# Mutating a minibinder against an Lcl C-terminal domain

How do you grip a surface where charges, hydrocarbon and exposed backbone sit side by side? A binder has to cover the greasy parts without stripping water from polar groups and leaving them unpartnered. That is the problem posed by this site on the Lcl C-terminal domain-containing protein of Labilithrix luteola.

The target sequence: MMRRTISARLVLLGLVVTLPTLADADADQYVAFNRQDVHITDFHTHLVWDRRVGPVVTFAEATALCAPNARVPTVKELLTLVDETPHPEYDETTGGLVTKMIDRDAFPATPVDAEYWTSSPSSPNYLFTVDFSTGSTATARYNGASLDKRRLRCVRFQK

The starting minibinder, 63 residues long: QDNFPRFKLADGVYLDLVGSKPVTDLQGNEYQKYRFVLEVTEDGITTYKLIIIYILIRRRRRR

In silico complex, binder last:
Amino acid sequence: MMRRTISARLVLLGLVVTLPTLADADADQYVAFNRQDVHITDFHTHLVWDRRVGPVVTFAEATALCAPNARVPTVKELLTLVDETPHPEYDETTGGLVTKMIDRDAFPATPVDAEYWTSSPSSPNYLFTVDFSTGSTATARYNGASLDKRRLRCVRFQK
Amino acid sequence: QDNFPRFKLADGVYLDLVGSKPVTDLQGNEYQKYRFVLEVTEDGITTYKLIIIYILIRRRRRR
């Protein structure tokens, strides 16, 4: 068994009296982007994300929409976008105030009325999804009968 | 498929490091902020959860 300084021991050493919510989303993660850019680089992971989100789609449709220059993210990749600081805001898709757990300046178009596809299998005929209203994972049916439709954010490696 | 650094906590229990950076609170205390994806596989069922850990590096600055 291998341990690192960032294990459960490090959590137990939380002698800090600071407010844990003082840190915003990592400011250097999405630096040097313009409002009109349709793609954004995550400088922590070197992934390039589409800033746009369309209507809910099946997984097959999601794959086709991202191709050929991009792809559906893995669950681990998509979870890197989760901002653990909840941000209440108006969401036109749901028609009310919602919590969005994502950097709103980097990703201003992030509806949370549905989860987001990943390419990561959870069980037969199911893939993991990410819920940006909670920052947690769920699942959706991508194959067989009664296919689910979910939101899509395409990703590619930085060239 | 992912190249995130991986730490095994137990059989079927892994942490993948998906982000790490220094941060400073309003009092000037410096922390290393770690973002992990916890992967747990139990009875053939895998789950994922984002875990955030702050580790104090350096206490206080002048006010």

The site centres on a target helix carrying V75, K76, E77, L79 and T80, which the binder meets with its N-terminal loop and strands 2 to 4. All structures here are computed rather than measured, as is every verdict on whether binding rises, falls or holds. Each variant is made from the incumbent, the best design so far, and compared with it.

## R35Y and V37I

Predicted affinity is lower with R35Y and V37I, both in strand 3. In the starting design, binder R35 hydrogen-bonds to the backbone of target T80 and V82, while binder V37 rests against target L79. The variant has no reliable pose, but tyrosine probably cannot reproduce the bonds that arginine donates to the backbone.

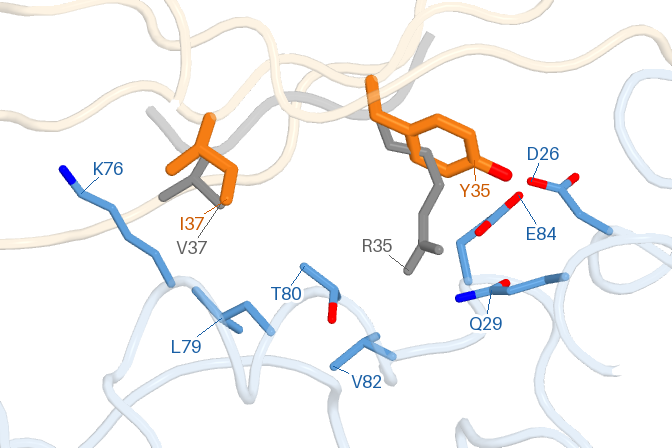
R35Y and V37I laid onto the earlier pose near target L79, T80 and V82, with old side chains gray, new ones orange and target residues blue. The close-ups each come from a single predicted structure, whose polar contacts are dashed; the discussion ignores those that don't recur across predictions.

## D16L, F36H and I55V

Together, D16L, F36H and I55V make a poorer predicted binder. Of the original residues, only D16 in strand 2 steadily touches the target, forming a salt bridge with its K76. Leucine offers that lysine no polar partner, a plausible cost, although the new arrangement is uncertain.

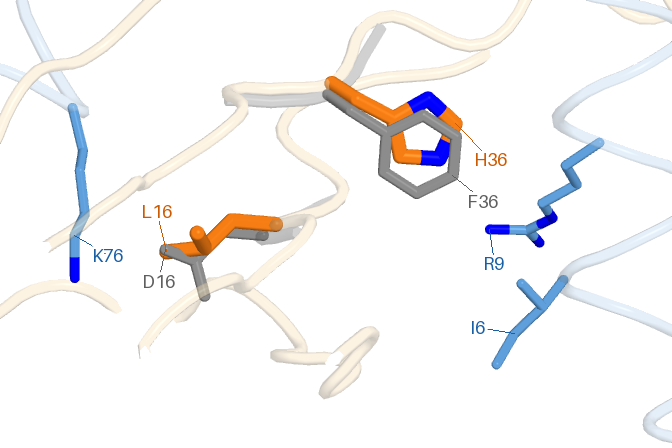
D16L and F36H with target I6, R9 and K76.

## K8F, D25E, F36Y and Y48L

The combination of K8F, D25E, F36Y and Y48L is predicted to impair binding severely. Binder Y48, in strand 4, lies against target V75, K76 and F128 and makes a backbone hydrogen bond with target T137. Leucine would likely cover less of that patch. No dependable pose emerges, however, and D25E also alters a contact with target T18.

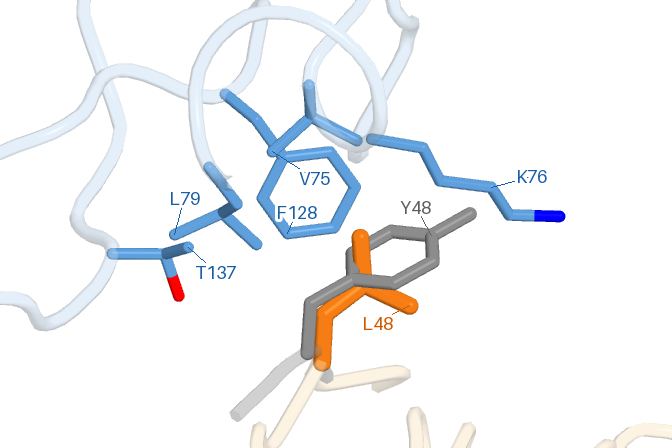
Y48L laid onto the earlier pose beside target V75, K76, F128 and T137.

## F7D, L26G and R35I

With F7D, L26G and R35I, predicted affinity is lower. Binder F7 and L26 have little or no contact to lose, so suspicion falls on R35I, since an isoleucine side chain cannot hydrogen-bond to the target backbone. The variant cannot be placed confidently, and the other mutations might also disturb the fold.

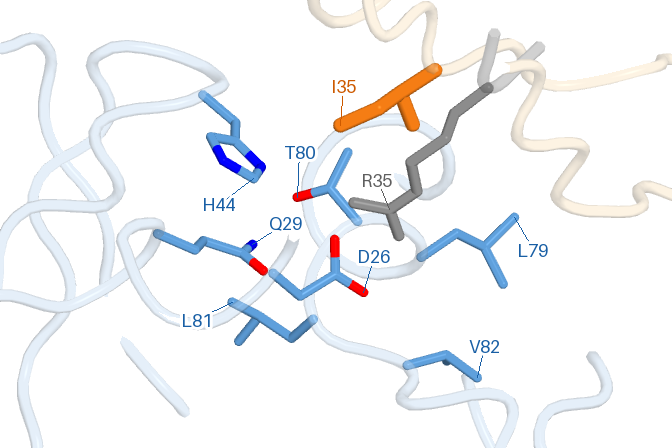
R35I near target L79, T80 and V82.

## F7W, V37I and Y48W

F7W, V37I and Y48W give a poorer predicted binder, so the starting design remains the incumbent. Two of the mutations add bulk where the binder already meets the target, around its V75, L79 and F128. Crowding is a reasonable guess, with no trustworthy pose to confirm it.

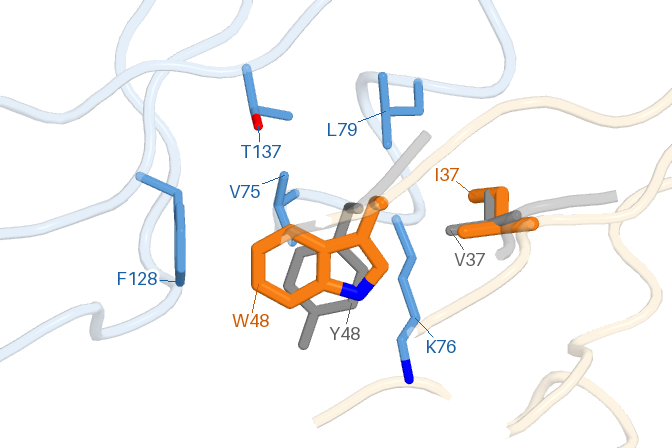
Y48W and V37I with target V75, K76, L79 and F128.

## D16S, K21L and T24K

Predicted affinity is higher with D16S, K21L and T24K, and all three strand 2 mutations carry forward. Binder S16 replaces the salt bridge to target K76 with a hydrogen bond. Binder L21 stays against target H44 but gives up target D26 and the salt bridge to D28, while the new K24 only grazes target A23.

The pose shifts too: binder D2 gains contact with target E77, binder E39 loses its salt bridge to target K76, and binder R35 loses its bond to target T80. The lost charge pairs seem dispensable, though no single mutation can take the credit.

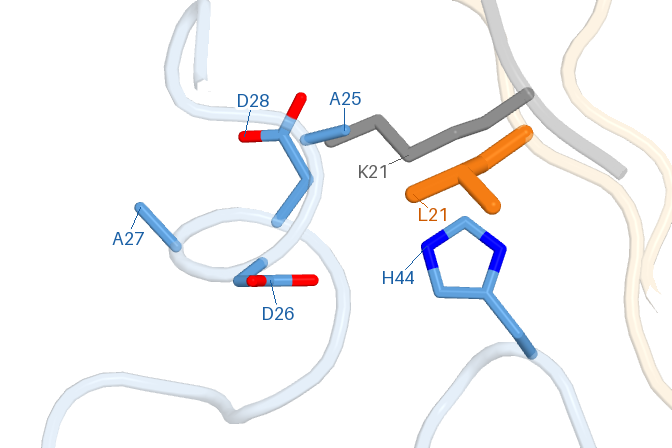
K21L beside target D26, D28 and H44.

## V18I

V18I leaves predicted affinity about the same and is not kept. The longer strand 2 side chain reaches target L79 as well as T80, and binder R35 regains its bond to the target T80 backbone. Extra contact does not automatically make a better predicted binder.

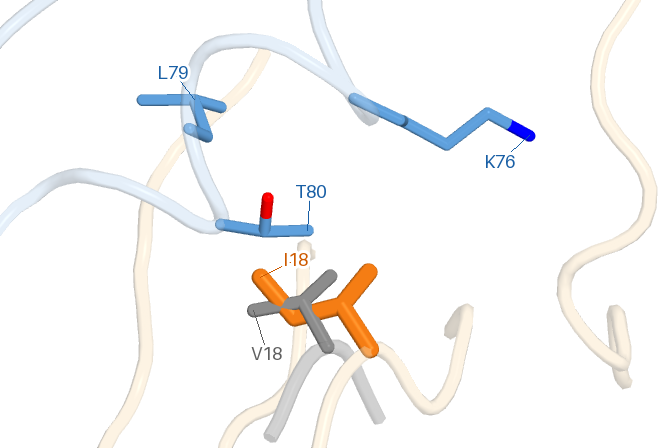
V18I with target K76, L79 and T80.

## F4Y and K24I

F4Y with K24I is a much poorer predicted binder. In the incumbent's N-terminal loop, F4 nestles among target T45, K76, E77 and T80. Tyrosine keeps only K76 and E77, the pose moves, and binder D2 loses its hydrogen bond to target T74. Binder I24 makes no lasting contact. The added hydroxyl may not fit where the plain ring sits.

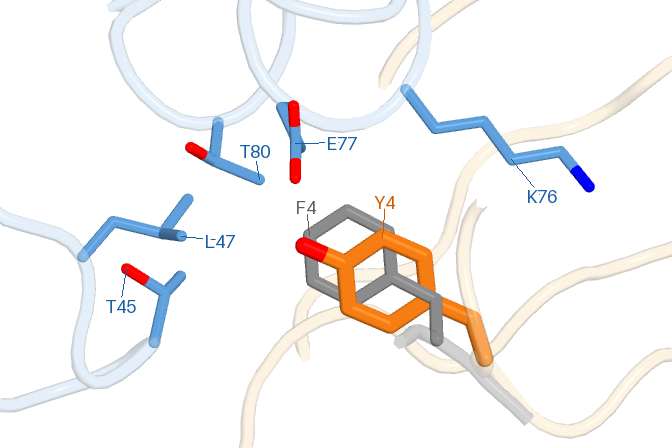
F4Y among target T45, K76, E77 and T80.

## K24Y, K33E and Y48A

Predicted affinity falls sharply with K24Y, K33E and Y48A. Alanine removes the ring that covers target V75, K76 and F128, and K33E puts a negative charge where the binder had a salt bridge with target E84. Either could be costly, but no reliable pose shows what happens.

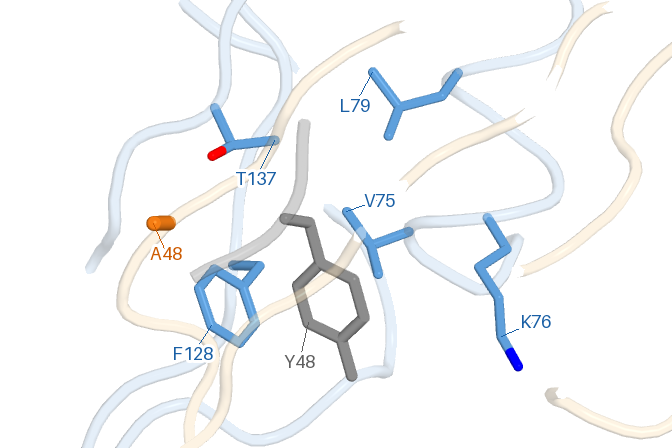
Y48A laid onto the earlier pose near target V75, K76 and F128.

## F4T, L21E and D25V

F4T, L21E and D25V are predicted to impair binding greatly. Threonine is probably too small to fill the place of binder F4 against the target helix, and L21E brings a charge to the contact with target H44. The variant's placement is unresolved, so both explanations are tentative.

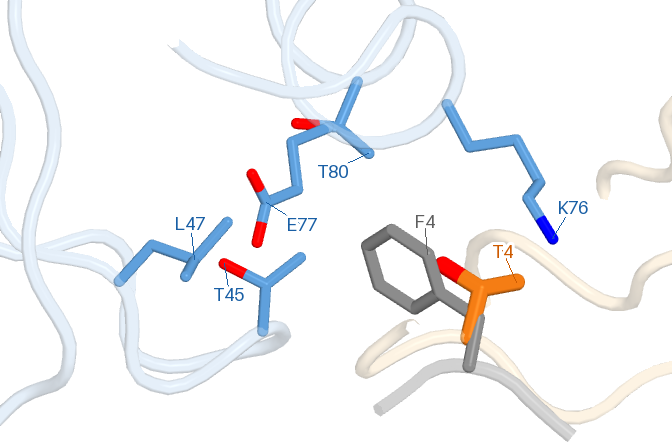
F4T laid onto the earlier pose among target T45, K76, E77 and T80.

## F4Y, D25E, Y31L and T46N

Combining F4Y, D25E, Y31L and T46N yields far lower predicted affinity. The tyrosine is again a suspect, while T46N puts a more polar side chain against target F128. Binder positions 25 and 31 have little or no contact in the incumbent, and the variant gives no clear structure to inspect.

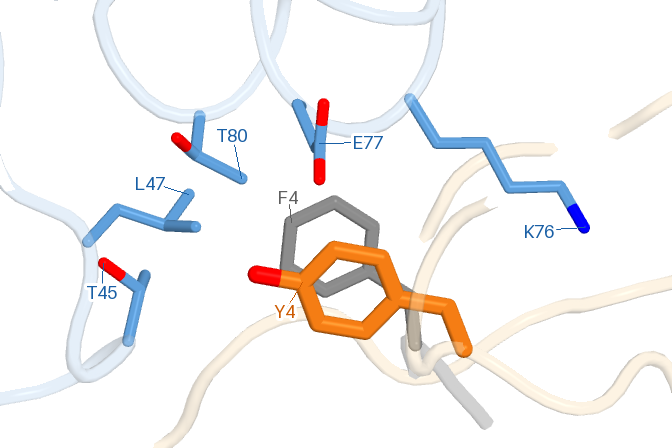
F4Y with target T45, L47, K76, E77 and T80.

## S16Q

S16Q alone makes a much poorer predicted binder. The incumbent's serine both touches and hydrogen-bonds to target K76, whereas the glutamine variant finds no convincing pose. Glutamine can also form hydrogen bonds, so length is the likely trouble: this position seems to suit a short polar side chain.

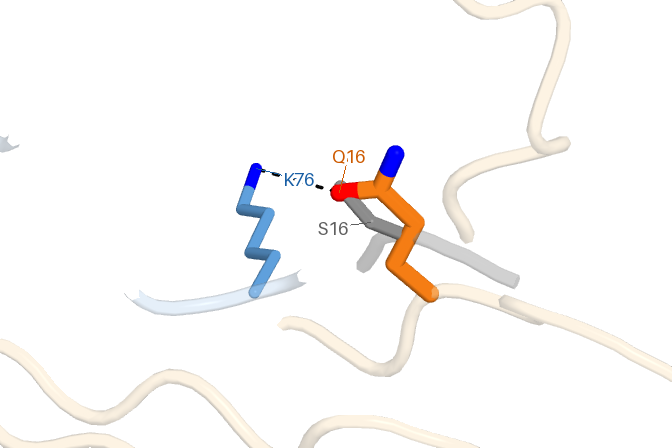
S16Q beside target K76.

## Q1M and D2H

Q1M and D2H are predicted to impair binding. Binder M1 settles against target R71 and T74, and binder H2 against target L47, E77 and F157, but the aspartate's hydrogen bond to T74 is gone. As the pose shifts, binder F4 loses target T45 and T80. The new contacts apparently fail to repay the displaced ones.

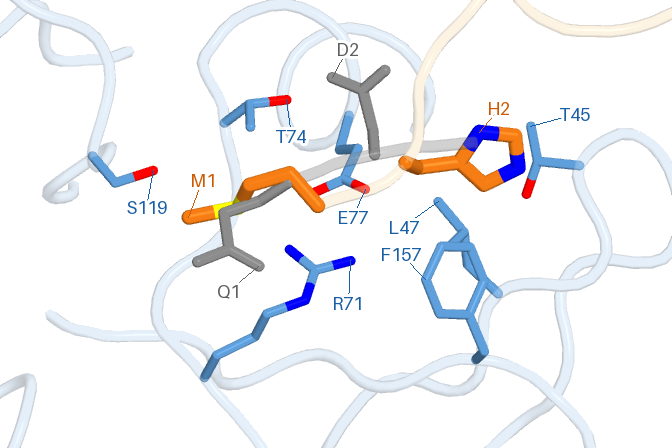
D2H and Q1M with target L47, R71, T74, E77 and F157.

## F4L, S20A and L50I

Predicted affinity is far lower for F4L, S20A and L50I. Leucine keeps binder position 4 hydrophobic but lacks the flat ring, hinting that shape matters. The other mutations alter residues that meet target H44 and V82, and without a credible pose their effects remain unknown.

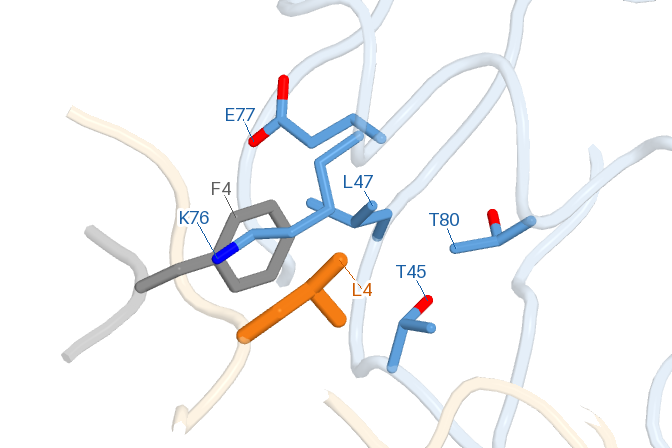
F4L among target T45, K76, E77 and T80.

## L9I, G19S, S20V and Q27N

L9I, G19S, S20V and Q27N produce a better predicted binder, which becomes the incumbent. Binder V20 retains the backbone hydrogen bond with target H44, and the other three make no steady contact. Elsewhere, binder F4 gains a backbone hydrogen bond with target K76, and binder R35 recovers its bond to target T80 while losing a salt bridge to target E84. Valine favors strands and may steady this one, though its effect is not isolated.

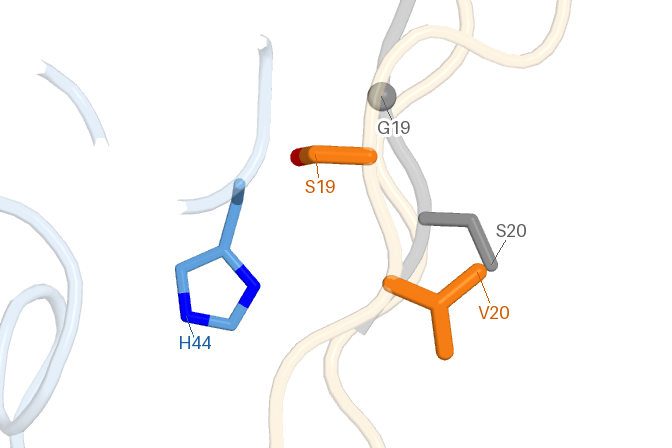
S20V and G19S near target H44.

## P22K

P22K is predicted to improve binding and is kept. The proline only brushes target H44, and the lysine only brushes target A27, so contacts do not explain the gain. Removing proline may relax strand 2, or a positive charge may suit the acidic target loop nearby.

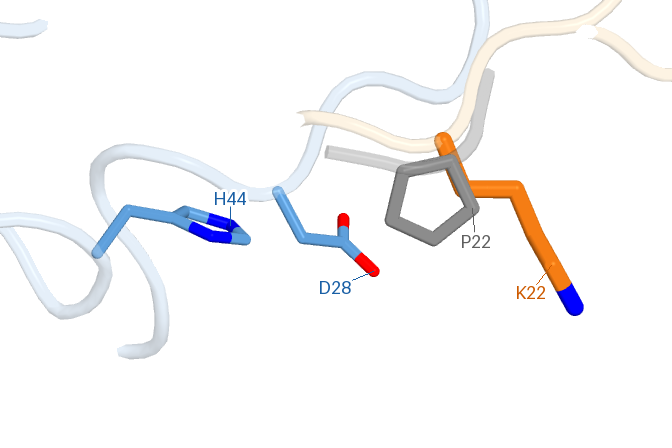
P22K with target D28 and H44.

## Q1V and I52V

Predicted affinity is higher with Q1V and I52V, and both join the incumbent. Binder position 1 trades its contact with target T74 for glancing ones with R71, T74, E77 and F157. In strand 4, V52 leans on target E84 just as isoleucine does. These contacts offer no clear reason for the improvement.

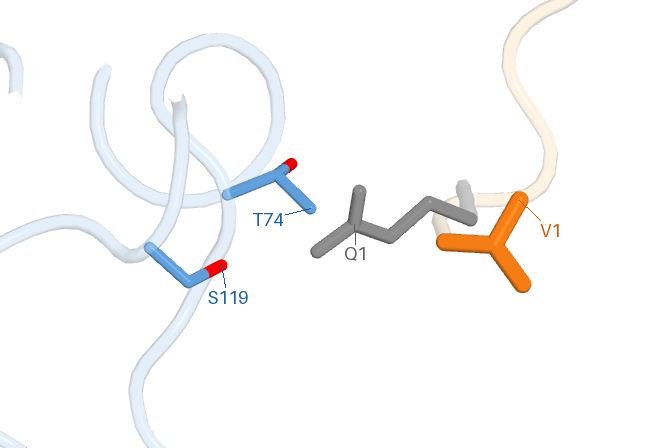
Q1V near target T74 and S119.

## V18I, D25T and L26P

The variant with V18I, D25T and L26P is a much poorer predicted binder. Binder I18 still meets target T80, but the pose shifts and binder V20 loses its backbone bond with target H44. A new salt bridge from binder K22 to target D26 does not compensate. Since V18I alone is neutral in an earlier background, the other mutations are likelier causes, perhaps through proline's constraint on the loop.

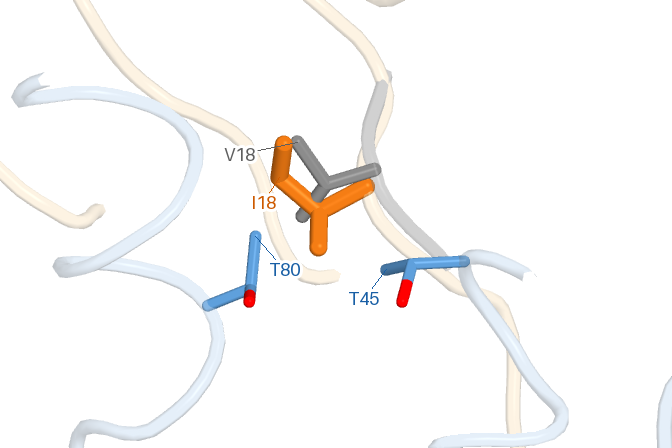
V18I near target T45 and T80, with the old binder laid onto the new pose.

## N3Y and F4Y

N3Y and F4Y lower predicted affinity steeply. Binder position 3 still touches target F157, but binder Y4 holds only target K76, losing T45, E77 and T80. Binder D2 also lets go of target T74 and E77. This echoes the variant with F4Y and K24I, suggesting that the hydroxyl unseats the loop.

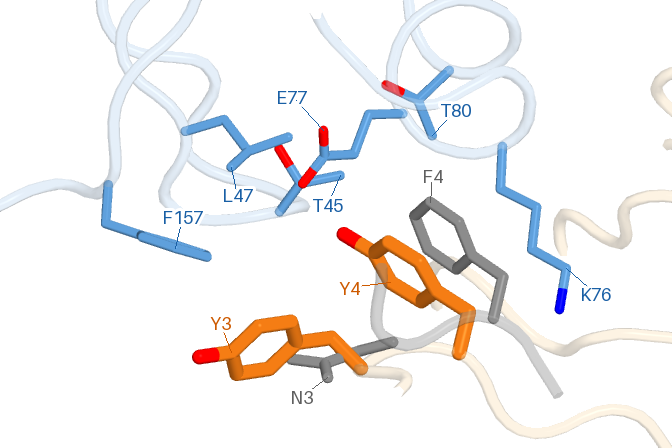
F4Y and N3Y with target T45, K76, E77, T80 and F157.

## What this target wants from a binder

The best design is the incumbent established by Q1V and I52V, a far better predicted binder than the start, with a confidently modelled interface. It carries Q1V, L9I, D16S, G19S, S20V, K21L, P22K, T24K, Q27N and I52V.

Its sequence: VDNFPRFKIADGVYLSLVSVLKVKDLNGNEYQKYRFVLEVTEDGITTYKLIVIYILIRRRRRR

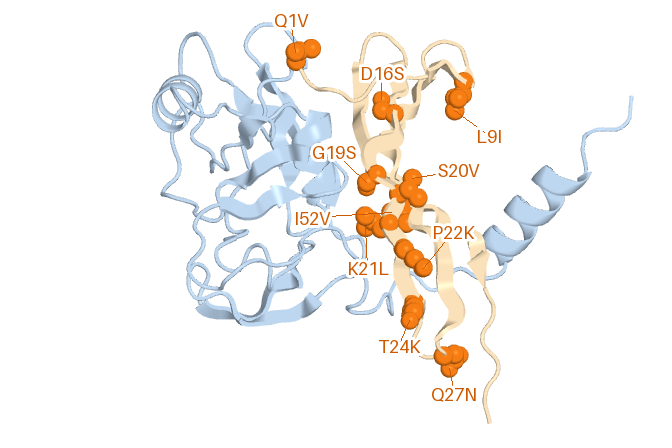
The whole final complex, with the target pale blue, the binder pale orange and side chains that differ from the start as orange spheres.

The predictions favor two aromatic anchors on the binder: F4 against target T45, K76, E77 and T80, and Y48 against target V75, K76 and F128. Every replacement tried fares worse, though always alongside other mutations. Around them, binder V18, V37 and L50 supply aliphatic contact with target T80, L79 and V82 respectively, and binder L21 covers target Q29 and H44.

The favored polar contacts are hydrogen bonds: binder D2 to target T74, the short S16 side chain to target K76, and binder R35 to the backbone of target T80 and V82. Strand 2 adds backbone bonds from V20 and K24 to target H44 and D24.

The predictions argue against glutamine at binder position 16 and, less directly, against adding a hydroxyl to F4, resizing either aromatic anchor or replacing R35. They give little reason to chase salt bridges, since the best design does without those it starts with.